# Shaping a nanobody against ThiS

A single phenylalanine occurs in this sequence of the thiamine biosynthesis protein ThiS from Shewanella. It sits on a strand near the end of the chain, at a site that mixes nonpolar side chains, charged groups and stretches of backbone. The binder is a nanobody (VHH), with the variable loops CDR1, CDR2 and CDR3.

Target sequence: MYKGNDSIAISINDESKQVAINSSVQSVIEMYAEVRGVDIQGIAIALNGEVLPRVRWQTVSCLADDKLEIFSVVAGG

Starting nanobody: QVQLVESGGGMVQPGGSLRLSCAASGFTFSSYFMSWVRRAPGKGPEWVSVISKKGKSTSYADSVEGRFTISRDNAKNTLYLQMNSLKPEDTALYYCARIDLDGGELYAYWGQGTQVTVSS

Predicted starting complex, target first:
């Protein structure tokens, strides 16, 4: 584990974000939900183009250049 | 002219099964993540399941995991939800949803819904 670098860059919905090294997907999603004011229970995600089940959010760590797509439930037309 | 038309709902006893279908038109179906969302009486919308563009990966809400199976047939532009071991709590209007990225955010478009009623 590299101790001299505390952050990595990932993509969230096509925007670059800095997150702490070894951040779980869960912690990134919690931060996103809090900042955006959305209900985490209405969120699904894809990691690198594949859906990541909610049970794995706590155990999967983000890696540099990961692409995270966060889908939130909104009123449809 | 995106259209999503849900069908297959109905009345069923607890423990029963239903298969929902969603016919998609007006867009390239295989280019989108698809989802099922439901709205129970007196409650807000609840995400049920999501499936990747090619159908290789899926995710489910905790309340339906192990009982519901999302699938898609990209050649027929159709999304499915197989619902087994149905409970009264599954009573809701079920919507087929397309996941879009718009303005840097992802969100779902919904159809009109199909009613599922689970009661003895």
């Amino acid at each position: 584990m590299y101790k001299g670098n505390d952050s990595i860059a990932i993509s969230i919905n096509d925007e670059s974000k800095q997150v702490a090294i070894n951040s779980s997907v869960q912690s990134v999603i919690e931060m996103y939900a809090e900042v955006r004011g959305v209900d985490i229970q209405g969120i699904a995600i894809a990691l690198n183009g594949e859906v990541l089940p909610r049970v794995r959010w706590q155990t999967v760590s983000c890696l540099a250049d990961d692409k995270l797509e966060i889908f939130s439930v909104v009123a449809g037309g | 002219q995106v259209q999503l038309v849900e069908s297959g709902g109905g009345m069923v006893q607890p423990g029963g099964s239903l298969r929902l279908s969603c016919a998609a038109s007006g867009f390239t179906f295989s280019s989108y993540f698809m989802s099922w969302v439901r709205r129970a009486p007196g409650k807000g919308p609840e995400w049920v399941s999501v499936i990747s563009k090619k159908g290789k990966s899926t995710s489910y809400a905790d309340s339906v995991e192990g009982r519901f199976t999302i699938s898609r047939d990209n050649a027929k532009n159709t999304l499915y939800l197989q619902m087994n071991s149905l409970k009264p709590e599954d009573t809701a209007l079920y919507y087929c949803a397309r996941i879009d990225l718009d303005g840097g955010e992802l969100y779902a478009y919904w159809g009109q819904g199909t009613q599922v009623t689970v009661s003895s």

Every complex here is a computed model, and every outcome is a prediction rather than a measurement. Each round edits the best design so far, called the parent sequence, and is judged against it. Numbering is sequential along each chain and follows no antibody scheme.

## Round 1

Introducing V to I at position 50 in CDR2, with I to L at 99, L to G at 101 and L to S at 106 in CDR3, raises predicted affinity. The starting nanobody has no reliable placement on ThiS, but this variant settles around target F71, which binder I50, L99 and S106 all touch. I50 also meets target A44 and V51, S106 hydrogen-bonds to the backbone of target S72, and G101 grazes target D14.

Aliphatic side chains suit this nonpolar patch, although no edit can be credited alone. All four pass into the parent sequence.

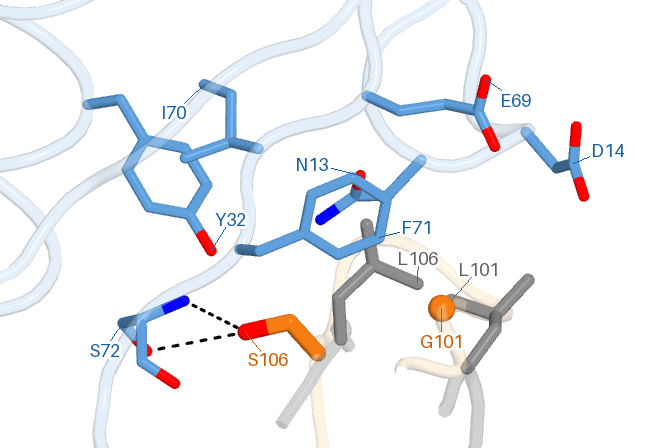
L to S at 106 and L to G at 101 near target D14, F71 and S72, with old side chains gray, new ones orange and target residues blue. Here and below, any dashes link polar atoms that lie close in one sampled model; the text counts only contacts that most of the models share.

## Round 2

With S to G at position 52 in CDR2, the binder is predicted to bind about as well as before. The serine hydrogen-bonds to target E50, whereas glycine only brushes target V51. That bond may be worth little, perhaps because water can replace it. The edit is not kept.

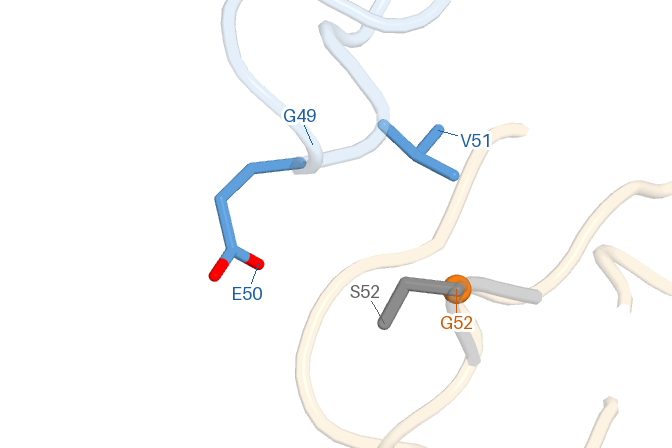
S to G at 52 beside target G49, E50 and V51.

## Round 3

Combining S to G at position 52, K to R at 54 and D to G at 102 is predicted to favor complex formation. In CDR3, D102 lies close to the like charge of target D14, while its glycine replacement lightly touches target N13, I70 and F71. Binder G103 gains a backbone-to-backbone hydrogen bond with target I70 and binder Y107 reaches F71, although S106 loses its bond to target S72. In CDR2, G52 again gives up the bond to target E50, and the new arginine skims E50 where lysine has no steady partner.

Relief of charge repulsion is a plausible explanation, but it is not tested alone. All three edits are carried forward.

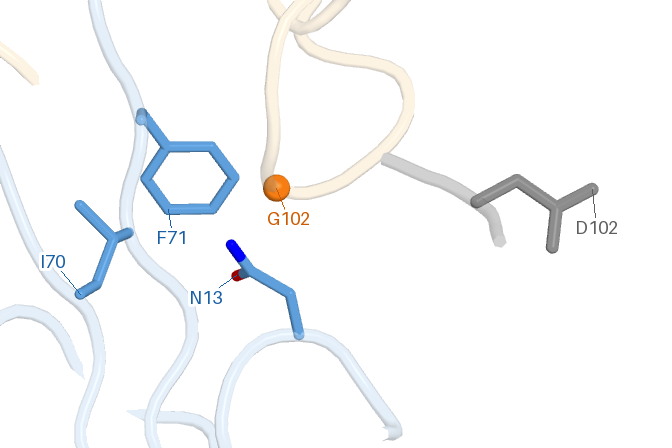
D to G at 102 near target N13, I70 and F71, with the old binder laid onto the new pose.

## Round 4

Introducing S to R at position 57, G to D at 102, G to K at 104 and Y to T at 107 sharply lowers predicted affinity, leaving no dependable binding arrangement. In the parent sequence, S57 hydrogen-bonds to target E50 and the backbone of V51, while Y107 covers target F71, S72 and V73. Disturbing both while restoring an acid near target D14 could explain the loss, though the effects cannot be separated.

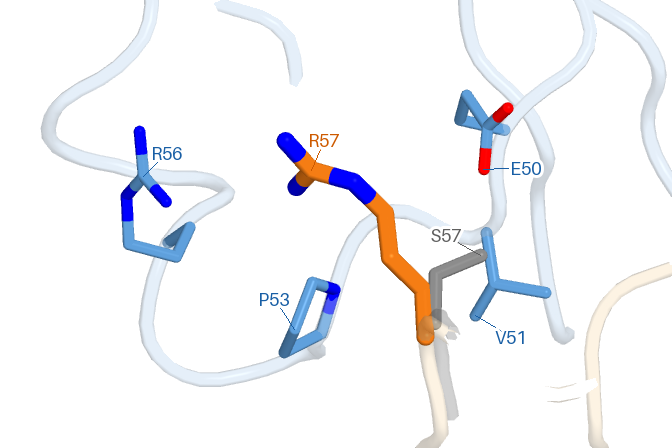
S to R at 57 near target E50, V51, P53 and R56.

## Round 5

With F to N at position 33, S to G at 106 and Y to I at 107, the binder is expected to bind far worse, and its placement becomes uncertain. F33 in CDR1 normally lies across target A46, G49, V51 and F71, and binder S106 and Y107 also rest against F71. Removing two aromatic rings and the serine side chain probably strips away much of the surface that fits this patch.

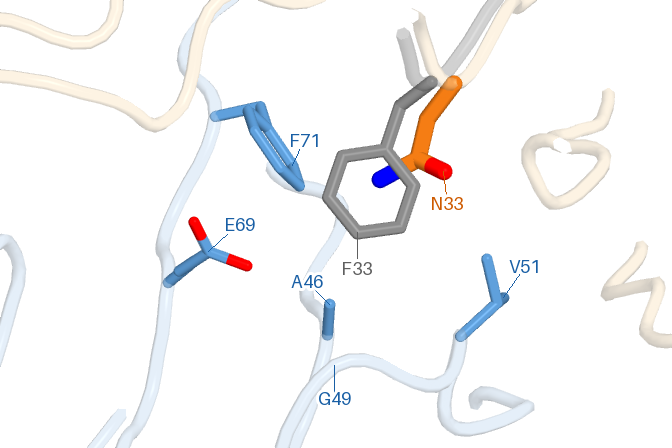
F to N at 33 among target A46, G49, V51 and F71.

## Round 6

Together, T to I at position 58, G to A at 104 and S to T at 106 are predicted to disfavor complex formation. The edited residues keep their contacts: 58 skims target V51 and P53, 104 skims V74, and 106 rests on F71. However, binder Y107 loses its contact with F71. The extra methyl group at 106 may crowd its neighbor, though the other edits could contribute.

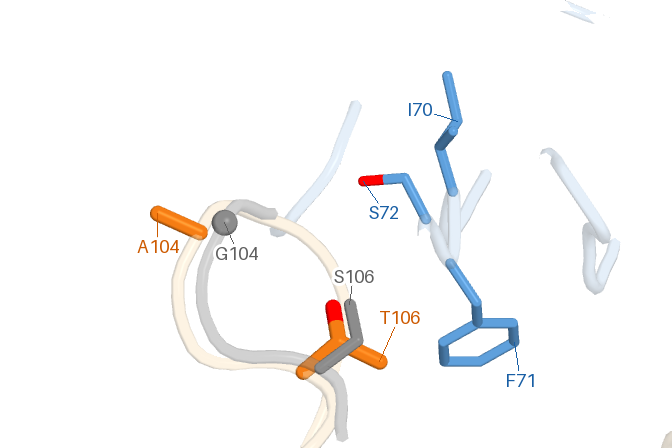
S to T at 106 and G to A at 104, with target I70, F71 and S72.

## Round 7

Introducing T to V at position 58, G to K at 102 and Y to D at 107 lowers modelled affinity. Valine keeps threonine's light contacts, and lysine only grazes target D14 despite their opposite charges. Aspartate, a poor match for a nonpolar surface, retains none of the tyrosine's hold on target F71, S72 and V73. Binder G103 also loses its bond to target I70 and S106 leaves F71, suggesting a wider loosening of CDR3.

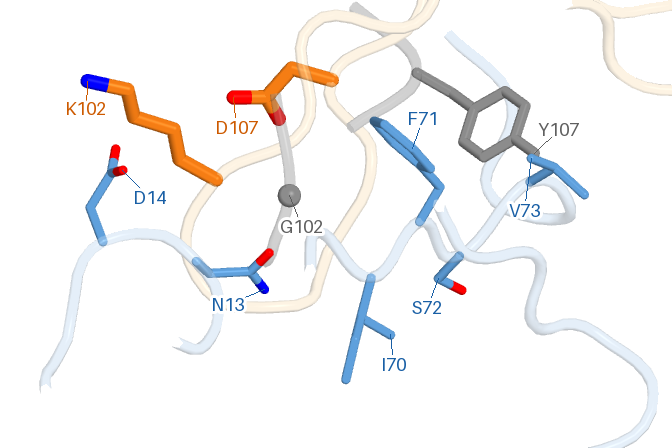
Y to D at 107 and G to K at 102, with target D14, I70, F71 and V73.

## Round 8

With G to W at position 52, R to H at 54, T to Y at 58 and G to D at 102, predicted binding is much weaker, and no convincing complex forms. The replaced residues make only glancing contacts, around target E50, V51 and P53 for CDR2 and N13, I70 and F71 for position 102. Light contact need not mean spare room, so the large rings may not fit. The returning acid is another possible cause.

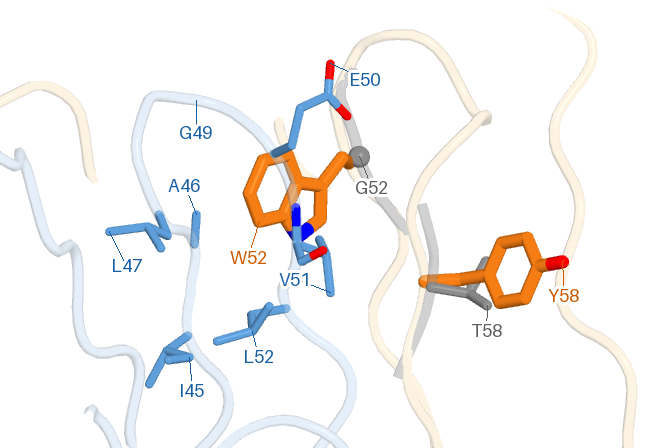
G to W at 52 and T to Y at 58 near target G49, E50 and V51, with the variant laid onto the earlier design's pose.

## Round 9

The single edit S to R at position 59 is predicted to strongly disfavor complex formation. This CDR2 serine hydrogen-bonds to the backbone of target R54, and with arginine the binder finds no settled position. A long cationic side chain probably cannot reproduce the short hydroxyl contact, and the target's arginine may repel it. The parent sequence remains that of round 3.

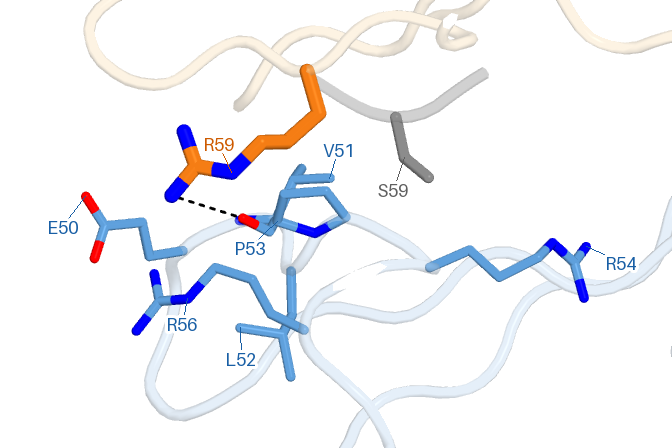
S to R at 59 near target P53, R54 and R56.

## Round 10

Introducing G to K at position 104 in CDR3 greatly raises predicted affinity. Lysine, like glycine, only brushes target V74, and the contact gained lies elsewhere, between binder S59 and target P53. These contacts do not explain so large a gain.

The edit joins the parent sequence. It is also part of the unsuccessful combination in round 4, which shows how companions can hide a useful edit.

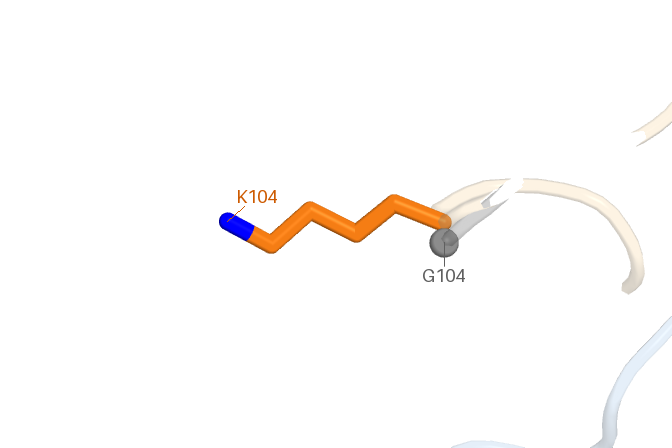
G to K at 104, with no target residue close enough to be drawn.

## Round 11

With L to W at position 99, G to K at 102 and G to D at 103, the binder is expected to bind far worse. Tryptophan still meets target F71, but K102 has no steady partner, and D103 rests against target N13 in place of glycine's backbone bond to I70. Binder E105 gains a salt bridge to target R36 and a hydrogen bond to S72. Meanwhile, binder S59 loses target P53 and R54, and binder D62 loses its salt bridge to that arginine. The new contacts apparently fail to repay the losses.

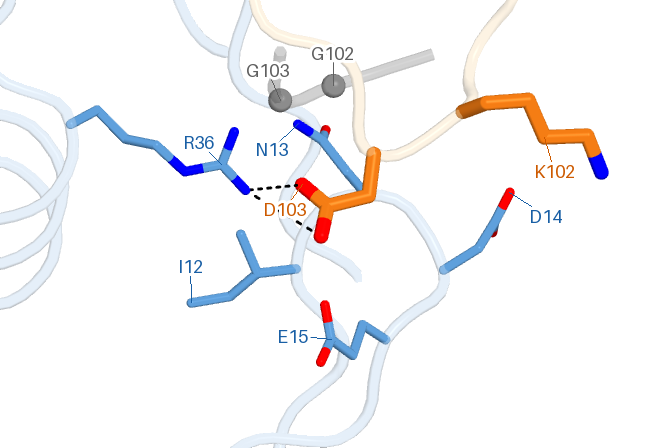
G to D at 103 and G to K at 102 near target N13, D14 and R36, with the old binder laid onto the new pose.

## Round 12

Y to M at position 107 is predicted to strongly disfavor complex formation. Tyrosine spans target F71, S72 and V73, whereas methionine merely grazes S72. The contacts of binder S59 and D62 around target P53 and R54 disappear too. Because this edit stands alone, it suggests that the broad, rigid ring helps orient the whole nanobody in a way a flexible chain cannot.

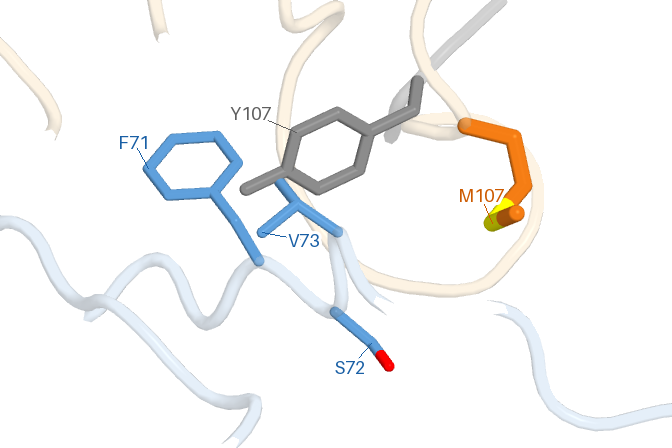
Y to M at 107 beside target F71, S72 and V73.

## Round 13

Introducing S to G at position 59, G to K at 103 and Y to D at 107 greatly lowers computed affinity. Glycine gives up serine's contacts with target P53 and R54 and only skims V51. Neither new charge finds a steady partner, so the bond to target I70 and the tyrosine's packing vanish. Binder W47 and D62 also release target R54, and S106 leaves F71. Damage at both ends of the interface probably accounts for the drop.

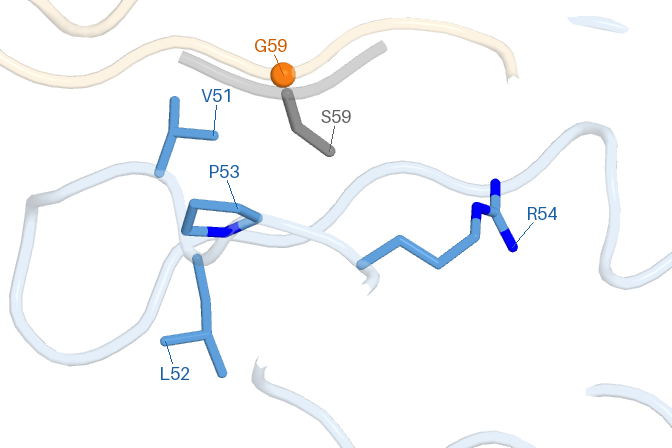
S to G at 59 beside target V51, P53 and R54.

## Round 14

With S to W at position 57, S to Y at 59, G to H at 102 and G to S at 103, predicted binding is far poorer and the complex is ill defined. In the parent sequence, S57, S59 and G103 hydrogen-bond to the target backbone at V51, R54 and I70, respectively. Such bonds need a close approach, which larger side chains plausibly obstruct.

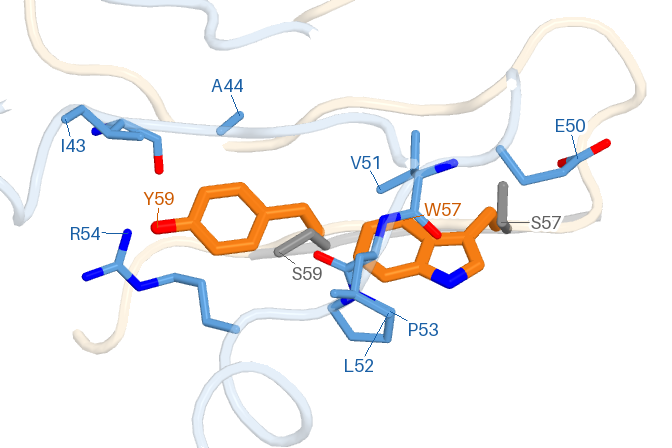
S to Y at 59 and S to W at 57 near target E50, V51, P53 and R54, with the variant laid onto the earlier design's pose.

## Round 15

Combining I to V at position 50, G to I at 102 and S to G at 106 is expected to strongly disfavor complex formation. The shorter valine keeps target A44 and V51 but misses F71, I102 lacks steady contact, and G106 trades contact with F71 for a backbone bond to target S72. The binder shifts, separating its D62, G103 and Y107 from target R54, I70 and F71, respectively. Thinner packing around F71 may permit this movement.

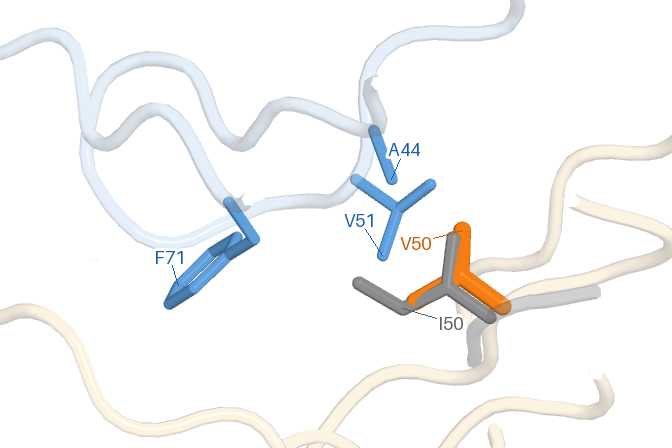
I to V at 50 with target A44, V51 and F71.

## Round 16

Introducing I to L at position 50 lowers predicted affinity. Both isomers touch target A44, V51 and F71, yet with leucine, binder S59 loses its contact with target P53 and its bond to the R54 backbone. Branching appears to matter here as well as hydrophobicity, perhaps by setting how CDR2 lies on the target.

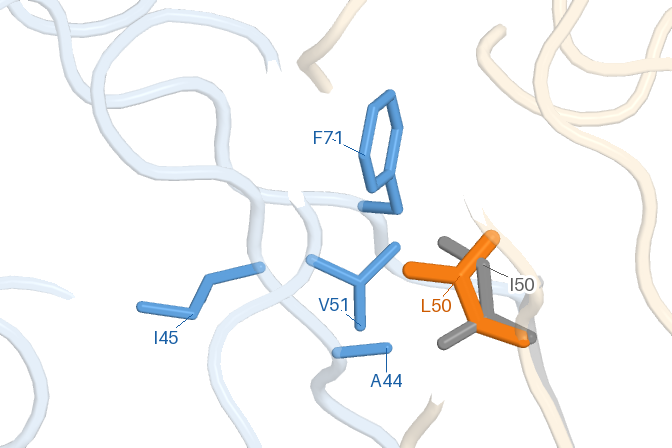
I to L at 50 with target A44, I45, V51 and F71.

## Round 17

With F to Y at position 33, R to N at 54 and S to M at 59, the binder is predicted to bind much worse. Tyrosine gains a hydrogen bond to target E69 but leaves G49. Asparagine forfeits the salt bridge that binder R54 makes with target E50 in the current parent sequence. Methionine spreads over target A44, V51, P53, R54 and W57 without serine's backbone bond.

Binder S57 also loses its bond to E50, and binder W47 parts from target A44 and R54. Broader contact at one position seems a poor exchange for these interactions.

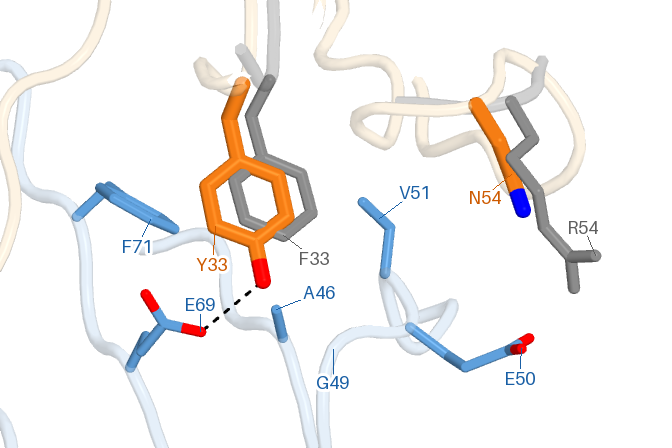
F to Y at 33 and R to N at 54, with target G49, E50, E69 and F71.

## Round 18

Together, R to N at position 54, S to W at 57 and S to Y at 106 are predicted to strongly disfavor complex formation, and no reliable placement emerges. The CDR2 edits remove the salt bridge and hydrogen bond to target E50, while tyrosine adds bulk where serine fits against target F71. Either effect could be responsible.

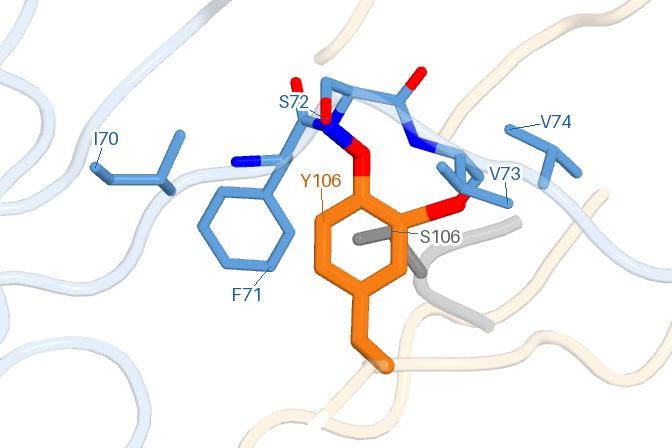
S to Y at 106 near target I70, F71, S72 and V73.

## Round 19

Introducing I to V at position 50, T to S at 58 and S to G at 106 sharply lowers predicted affinity. Position 58 keeps its faint contacts with target V51 and P53. Valine again falls short of target F71, and glycine at 106 loses that ring as well. The parallel with round 15 points to reduced packing around F71, although neither edit is isolated.

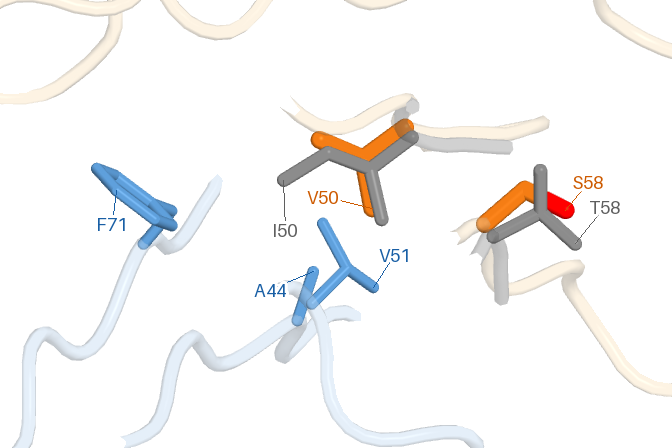
I to V at 50 and T to S at 58, with target A44, V51 and F71.

## The resulting design

The best design is the parent sequence from round 10, which carries the edits of rounds 1, 3 and 10: I50, G52, R54, L99, G101, G102, K104 and S106. It is predicted to bind far better than the starting nanobody, with moderate confidence in the modelled interface.

Final nanobody: QVQLVESGGGMVQPGGSLRLSCAASGFTFSSYFMSWVRRAPGKGPEWVSIIGKRGKSTSYADSVEGRFTISRDNAKNTLYLQMNSLKPEDTALYYCARLDGGGKESYAYWGQGTQVTVSS

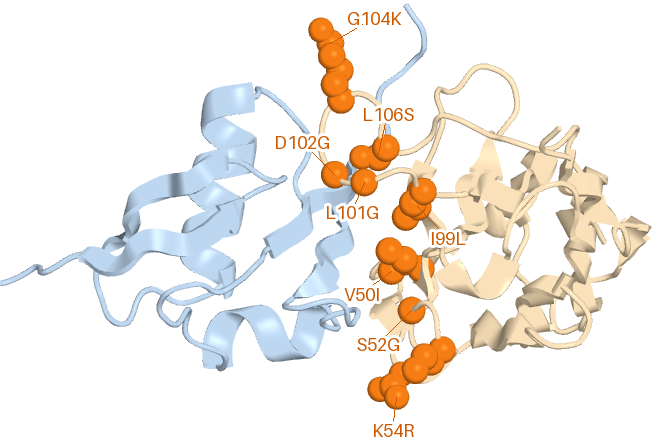
The whole final complex, with the target pale blue, the binder pale orange and side chains that differ from the start as orange spheres.

## What ThiS asks of a binder

The predictions favor a close enclosure of target F71 and its nonpolar neighbors. The binder supplies aromatic rings at 33 and 107, isoleucine at 50, leucine at 99 and a small serine at 106. Single edits support tyrosine over methionine at 107 and isoleucine over leucine at 50. The framework extends this surface, with V37 and P45 against target V73, and W47 against target G42, A44 and R54.

Around that center, the models favor small residues that can approach the target backbone: serines at 57 and 59 and glycine at 103, with another glycine at 102. Complementary charges pair binder R54 with target E50 and binder D62 with target R54. Lysine is favored at 104, for reasons the contacts leave open.

The predictions argue against arginine at 59 and, less directly because the evidence comes from combined edits, against bulk at 57 or 59, an acid near target D14, and trimming the side chains around target F71. They give little reward for a new contact that unseats established ones elsewhere.